# Nanobody variants against an acylphosphatase

The site on this acylphosphatase from Alphaproteobacteria posed a problem of mixed chemistry. Its largely helical surface set nonpolar side chains among charged ones, and covering the former risked stripping water from the latter.

Target sequence: MKEIAYSIRVTGHVQGVAYRAWTRSEAQLLGVRGWVRNRGDGSVEALVAGPEDRVKEMVAAMSEGPGAARVTDVWTEPAEPANVPQGFKITG

Starting nanobody sequence: QLQLVESGGGLVQAGGSMRLSCAASGSISKGPSGWHRQAPGKQRELVAAIRGETALYDDSVKGRFTISRDNTKNTVYLQMNSLKVEDTAVYYCARTDYGDGYGYYWGQGTQVTVSS

The predicted pose of the binder on its target:
Amino acid sequence: MKEIAYSIRVTGHVQGVAYRAWTRSEAQLLGVRGWVRNRGDGSVEALVAGPEDRVKEMVAAMSEGPGAARVTDVWTEPAEPANVPQGFKITG
Amino acid sequence: QLQLVESGGGLVQAGGSMRLSCAASGSISKGPSGWHRQAPGKQRELVAAIRGETALYDDSVKGRFTISRDNTKNTVYLQMNSLKVEDTAVYYCARTDYGDGYGYYWGQGTQVTVSS
Repeated sequence: MKEIAYSIRVTGHVQGVAYRAWTRSEAQLLGVRGWVRNRGDGSVEALVAGPEDRVKEMVAAMSEGPGAARVTDVWTEPAEPANVPQGFKITG
Repeated sequence: QLQLVESGGGLVQAGGSMRLSCAASGSISKGPSGWHRQAPGKQRELVAAIRGETALYDDSVKGRFTISRDNTKNTVYLQMNSLKVEDTAVYYCARTDYGDGYGYYWGQGTQVTVSS
């Protein structure tokens, strides 16, 4: 099993710009699983798991976001793939 | 309401070629499209995706499969060459509609069977 997982934090003008809906659609396209949510500090948080090349493509896409977003930073930390749920959901 | 209809599947001998088509019933705003497949007893896996002019392929199909899109016909294609028995699966078209709040739509699937 060659899956990896990242916990991801995205900062910038990333809330109120359809970032979470766009994120879910990108995850479904790439076949990665996990979730995405808004945080109270204005950032977006995600947990993403899947094949390494797909997860890296997902992170690259999140650095750009949908057209209305203005991403300043994307922070990643390794996470355990076994703890990441199937499917991809907007959780908050 | 967007509907996706796959066509082109069937039975083919190993080493052969086949082209799958996925037509949308209505217009889609810009957005990525892809093909996934699911073999019996296995998880559904991404085969190929296209976003703008960039295509992404699973390693198992690189050099053999080509995804393409004709936006004037709202149709996405998967050209499959040098087919192997392990390519046998139900192939599903999927599309994102940026004009529908990033809705993600699946087709019903089309069976591809590769015989040796």

All structures were computed, and every effect on binding was a judgement of a modelled interface rather than a measurement. Residues are numbered sequentially along each chain, not by an antibody scheme. Each mutant was compared with the parent sequence, meaning the best design up to that point.

1. Y104S replaced a CDR3 tyrosine that lay against target Gln28 and Leu29 and hydrogen-bonded to the Gln28 backbone. The replacement was predicted to weaken binding and was dropped. The mutant could not be placed reliably on the target, so I could only infer that serine was too small to cover the same surface.

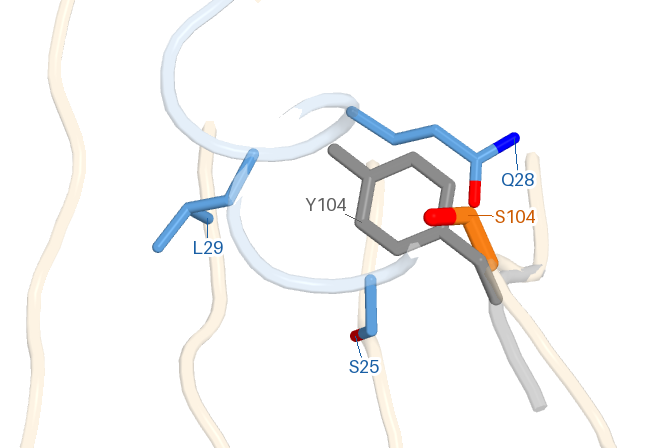
Y104S is laid onto the earlier pose near target Ser25, Gln28 and Leu29, with the old side chain gray, the new one orange and target residues blue. Throughout, dashed lines are the polar contacts of just the one model drawn; only those that persist from model to model count as bonds in the text.

2. P32L changed a CDR1 proline that touched target Leu29. It shifted predicted binding strongly for the better, and this mutant became the parent sequence. Leu32 reached target Glu26, Leu29 and Leu30, and the pose moved. Binder His36 met target Leu29 as binder Ala49 left it, binder Thr96 switched its hydrogen bond from target Ser25 to Glu26, and binder Tyr102 lost target Ala18. Leucine probably buried the target's leucine pair more fully, though the new pose may also have contributed.

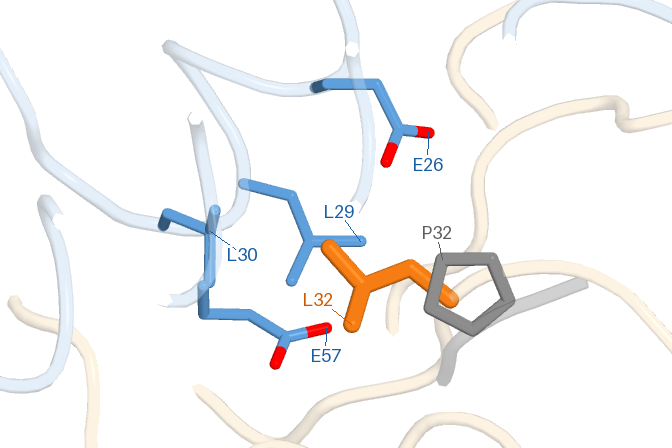
P32L is shown near target Glu26, Leu29, Leu30 and Glu57, with the old binder laid onto the new pose.

3. L56G and G99H came together. Leu56 in CDR2 had rested against target Arg54 and Glu57, while Gly99 in CDR3 only grazed target Gly67 and Ala68. The binder was predicted to hold the target far less firmly, and both were discarded. No dependable pose emerged. Lost leucine packing or crowding by histidine could have been responsible, and the pair did not separate these possibilities.

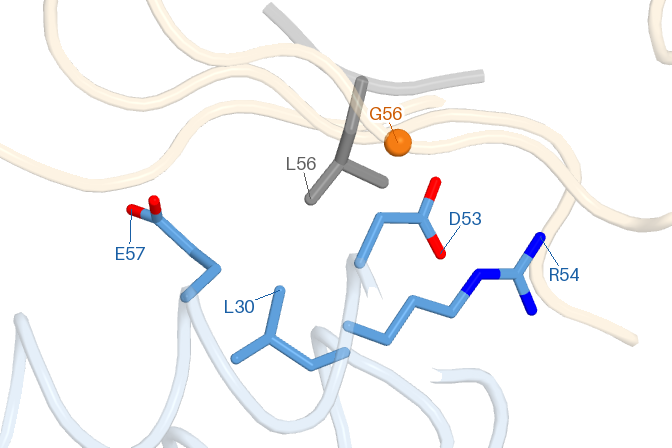
L56G is shown with target Leu30, Asp53, Arg54 and Glu57.

4. R51Y removed a CDR2 arginine that formed salt bridges with target Glu57 and Glu64 and lay over Ala60 and Ala61. It was computed to be highly unfavorable for binding, so arginine stayed. The mutant's placement was too uncertain to read, but losing a positive charge among glutamates was a plausible cause.

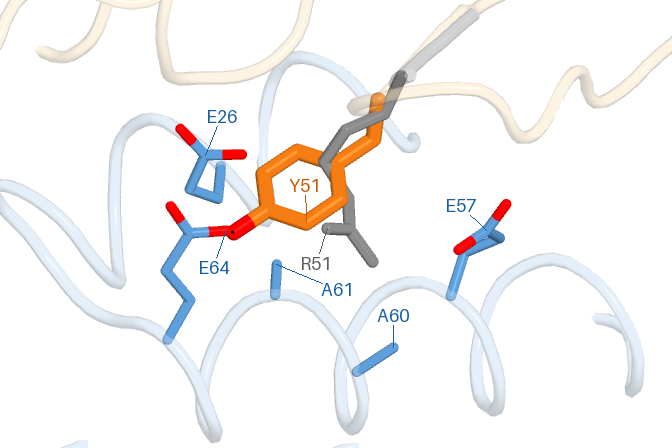
R51Y is shown with target Glu26, Glu57, Ala60, Ala61 and Glu64.

5. Y104L exchanged the binder tyrosine lying against target Gln28 and Leu29 for leucine. The screen predicted stronger binding, and the replacement joined P32L in the parent sequence. Leu104 kept both contacts, while binder Lys62 gained a salt bridge to target Asp53 and binder Tyr102 regained target Ala18. A compact nonpolar side chain may have covered this patch while letting the rest of the binder settle better.

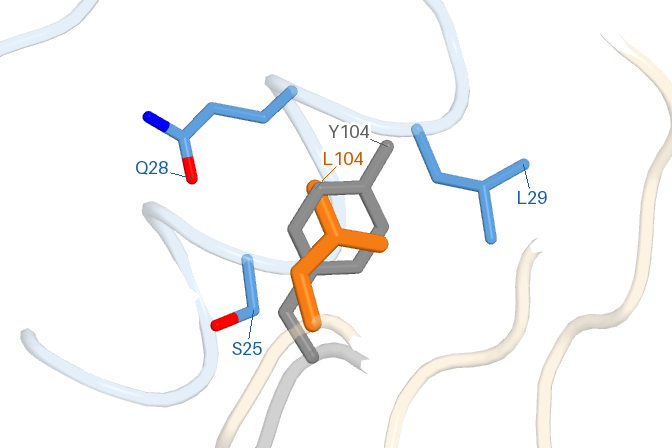
Y104L is shown with target Ser25, Gln28 and Leu29.

6. R51S shortened the binder arginine, which now paired with target Glu26 and Glu57 and touched Ala61. Modelled binding shifted unfavorably, and the parent sequence stood. Ser51 offered only a hydrogen bond to target Glu57, and binder His36 lost target Leu29. A short neutral group apparently could not stand in for a charge spanning the glutamates.

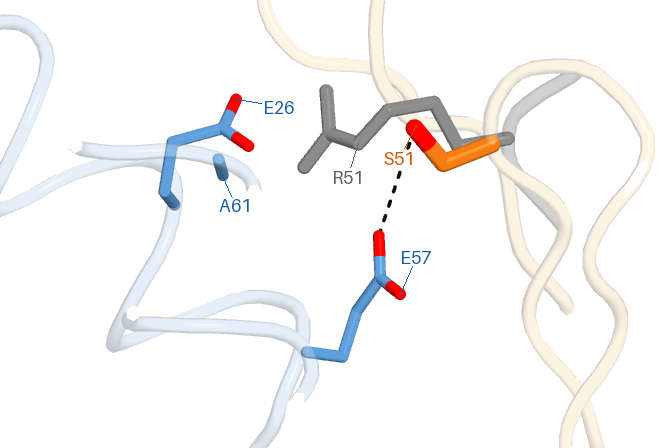
R51S is shown with target Glu26, Glu57 and Ala61.

7. D97I and L104W altered CDR3, where Asp97 brushed target Trp22 and Leu104 covered target Gln28 and Leu29. The mutant was expected to grip the target far less firmly and was set aside. Ile97 remained peripheral, whereas Trp104 lay against target Ser25 and Gln28, hydrogen-bonding to the latter. Both it and binder Ala94 were out of contact with target Leu29. New polar contacts formed elsewhere, but I suspected that uncovering Leu29 outweighed them. A cost from D97I could not be excluded.

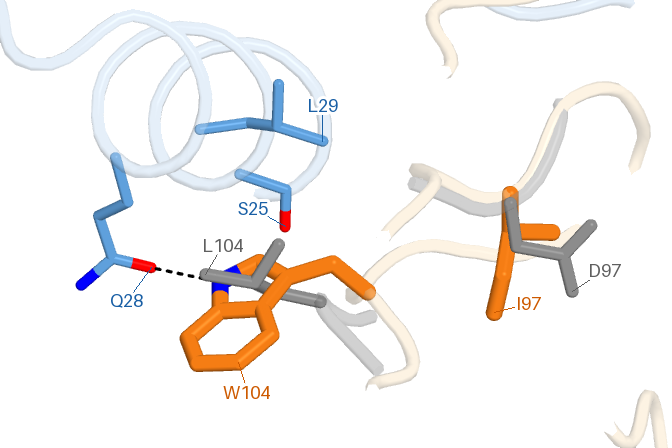
The L104W and D97I mutant is shown with target Ser25, Gln28 and Leu29.

8. L32V and S33M changed neighbors in CDR1. Leu32 had contacted target Glu26, Leu29 and Leu30, while binder Ser33 scarcely reached Leu29. The pair was predicted to be unfavorable for binding and was not kept. Val32 fell short of target Leu30, Met33 found no consistent partner, and binder Arg51 lost its salt bridge to target Glu26. Valine's shorter reach was a likely explanation, though neither replacement was tested alone.

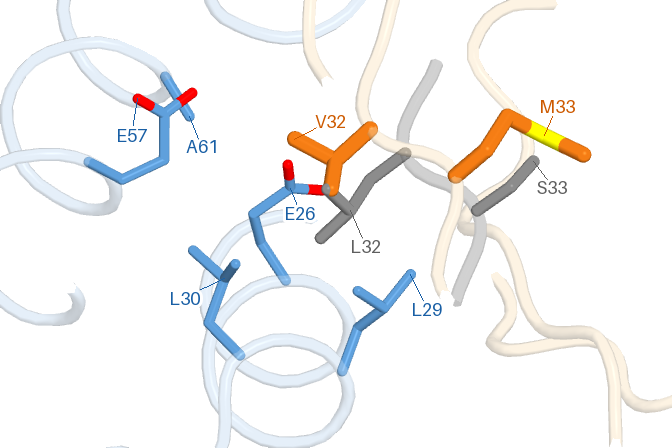
The L32V and S33M mutant is shown with target Glu26, Leu29, Leu30, Glu57 and Ala61.

9. R51Y recurred, now in the parent sequence carrying Leu104, where the arginine bridged target Glu26 and Glu57 and touched Ala61. It was predicted to weaken binding and was again dropped. This time the pose was readable: Tyr51 lay against target Glu57 and Ala61 and hydrogen-bonded to Glu64. Those contacts seemed insufficient to repay the lost salt bridges.

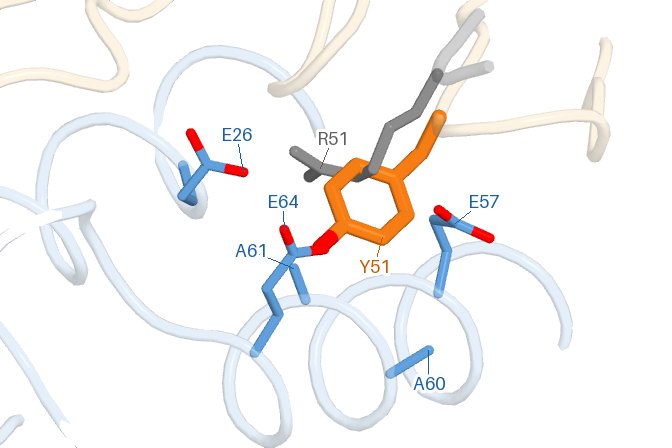
R51Y is shown among target Glu26, Glu57, Ala60, Ala61 and Glu64.

10. Y102G removed a CDR3 ring that touched target Ala18 and Trp22, at a residue whose backbone hydrogen-bonded to target Ser25. It left predicted binding about where it was, and the parent sequence kept tyrosine. Gly102 preserved the backbone bond, although the ring contacts vanished and binder Tyr98 lost target Pro66. The ring apparently added little net benefit in this setting.

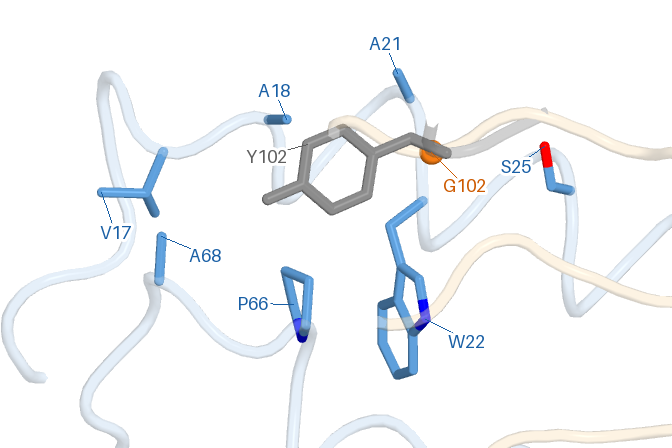
Y102G is shown with target residues including Ala18, Ala21, Trp22, Ser25 and Pro66.

11. T54K and T96V replaced two threonines. Thr54 in CDR2 had only skimmed target Glu57, while Thr96 in CDR3 contacted target Ser25, Glu26 and Leu29 and hydrogen-bonded to Glu26. The binder was predicted to hold the target more firmly, and both entered the parent sequence. Lys54 lay along target Glu57 and formed a salt bridge with it, whereas Val96 retained only target Ser25. Binder Tyr98 moved from target Pro66 and Gly67 to Trp22, and binder Tyr102 gained a hydrogen bond to the target Gly67 backbone. The added charge pair was an appealing explanation, but the CDR3 rearrangement could equally have mattered.

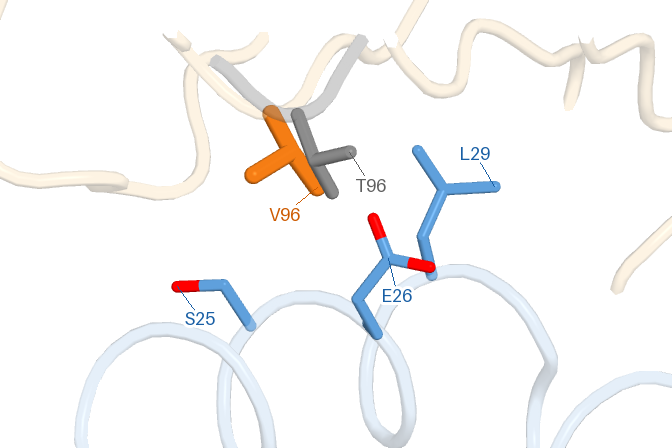
T96V is shown with target Ser25, Glu26 and Leu29.

12. R51F put phenylalanine in place of the binder arginine paired with target Glu26 and Glu57. It was computed to be unfavorable for binding and was rejected. Phe51 merely rested against target Glu57. As with serine and tyrosine, the missing positive charge was the probable cost.

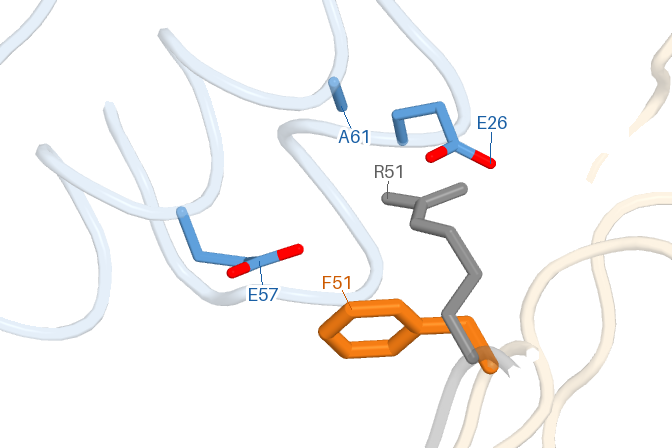
R51F is shown with target Glu26, Glu57 and Ala61.

13. Y57F took the hydroxyl from a CDR2 tyrosine in marginal contact with target Asp53. The screen predicted essentially unchanged binding, and tyrosine was retained. Phe57 was just as peripheral, suggesting that the hydroxyl did little at the interface.

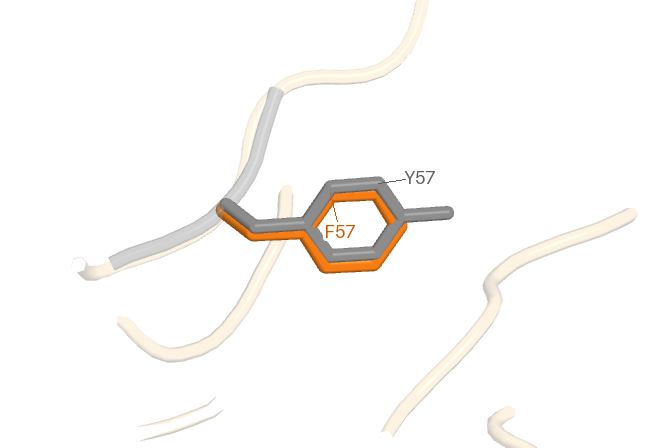
Y57F is shown with no target residue near enough to be drawn.

14. G34V added a side chain to a CDR1 glycine that hardly reached target Leu29. It shifted predicted binding for the worse, so glycine stayed. Val34 did contact target Leu29, but binder Ala94 lost it. Binder Lys62 also lost its salt bridge to target Asp53, and binder Leu104 its backbone bond to target Ser25. Despite gains at binder Leu32 and Arg51, the added bulk may have nudged the interface out of register.

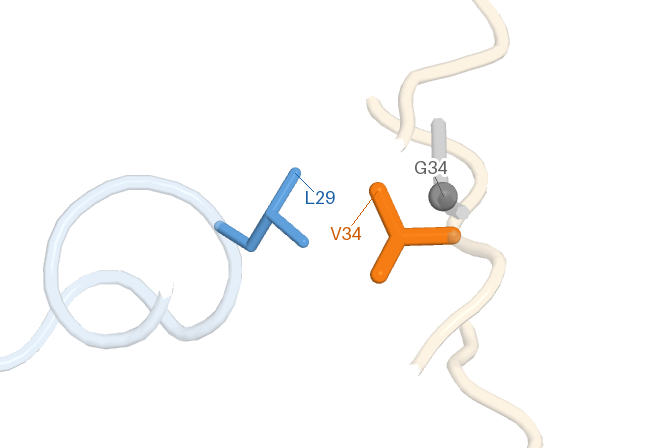
G34V is shown with target Leu29.

15. L104S replaced the binder leucine that now covered target Ser25, Gln28 and Leu29 and bonded to Ser25 through its backbone. The mutant was expected to hold the target less firmly and was not carried forward. Ser104 made only glancing contact with target Ser25, and the salt bridge from binder Lys62 to target Asp53 disappeared. Serine again seemed too small for this patch.

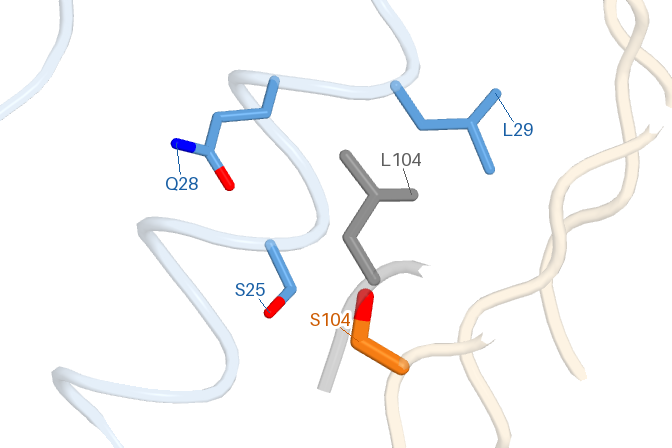
L104S is shown with target Ser25, Gln28 and Leu29.

16. L104T put threonine in place of the same leucine over target Ser25, Gln28 and Leu29. It was predicted to be unfavorable for binding, and leucine remained. Thr104 hydrogen-bonded to target Gln28 and the Ser25 backbone but lost the packing, while binder Tyr98 and Tyr102 left target Trp22. Hydrogen bonds that water could also supply were probably a poor exchange for nonpolar burial.

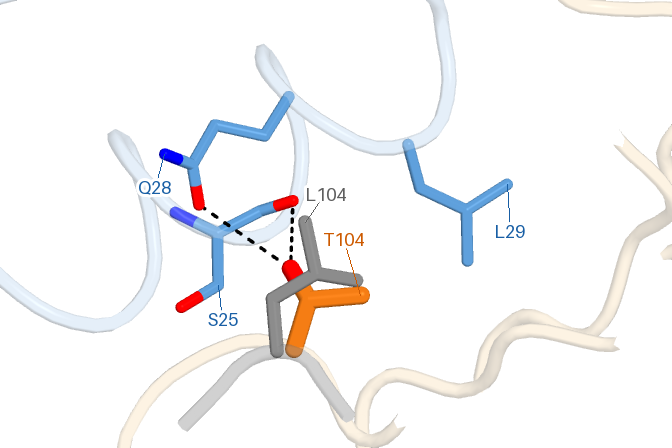
L104T is shown with target Ser25, Gln28 and Leu29.

The best design of the series was mutant 11, carrying P32L, T54K, T96V and Y104L. Its predicted binding was far better than that of the start, and its interface was modelled with confidence.

Final sequence: QLQLVESGGGLVQAGGSMRLSCAASGSISKGLSGWHRQAPGKQRELVAAIRGEKALYDDSVKGRFTISRDNTKNTVYLQMNSLKVEDTAVYYCARVDYGDGYGLYWGQGTQVTVSS

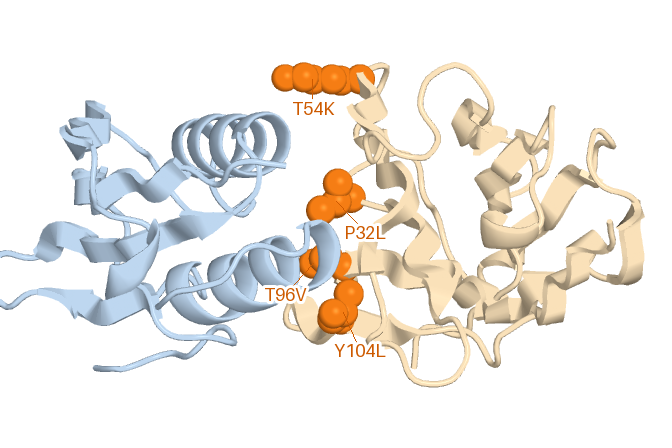
The whole final complex is shown with the target pale blue, the binder pale orange and the side chains that differ from the start as orange spheres.

Taken together, the predictions favored a nonpolar center around target Leu29, with binder Leu32 reaching to target Leu30, binder Leu104 covering target Ser25 and Gln28, and binder His36 and Ala94 alongside. At binder position 104, leucine outranked tyrosine and small polar residues fared poorly. Tryptophan there and valine at binder position 32 were also disfavored, though each was seen only with a second replacement. Binder position 34 did better as glycine than as valine.

Beside that center, the predictions favored complementary charge, most clearly binder Arg51 against target Glu26 and Glu57, where every neutral replacement tried lost ground. Binder Lys54, Asp58 and Lys62 paired with target Glu57, Arg54 and Asp53 respectively, and binder Leu56 and Val96 supplied packing, though none of these was tested alone. The binder's Tyr102 ring and Tyr57 hydroxyl appeared dispensable where tested. The changes to avoid, on these predictions, were neutralizing binder position 51, crowding target Leu29 and trading leucine packing for small polar groups.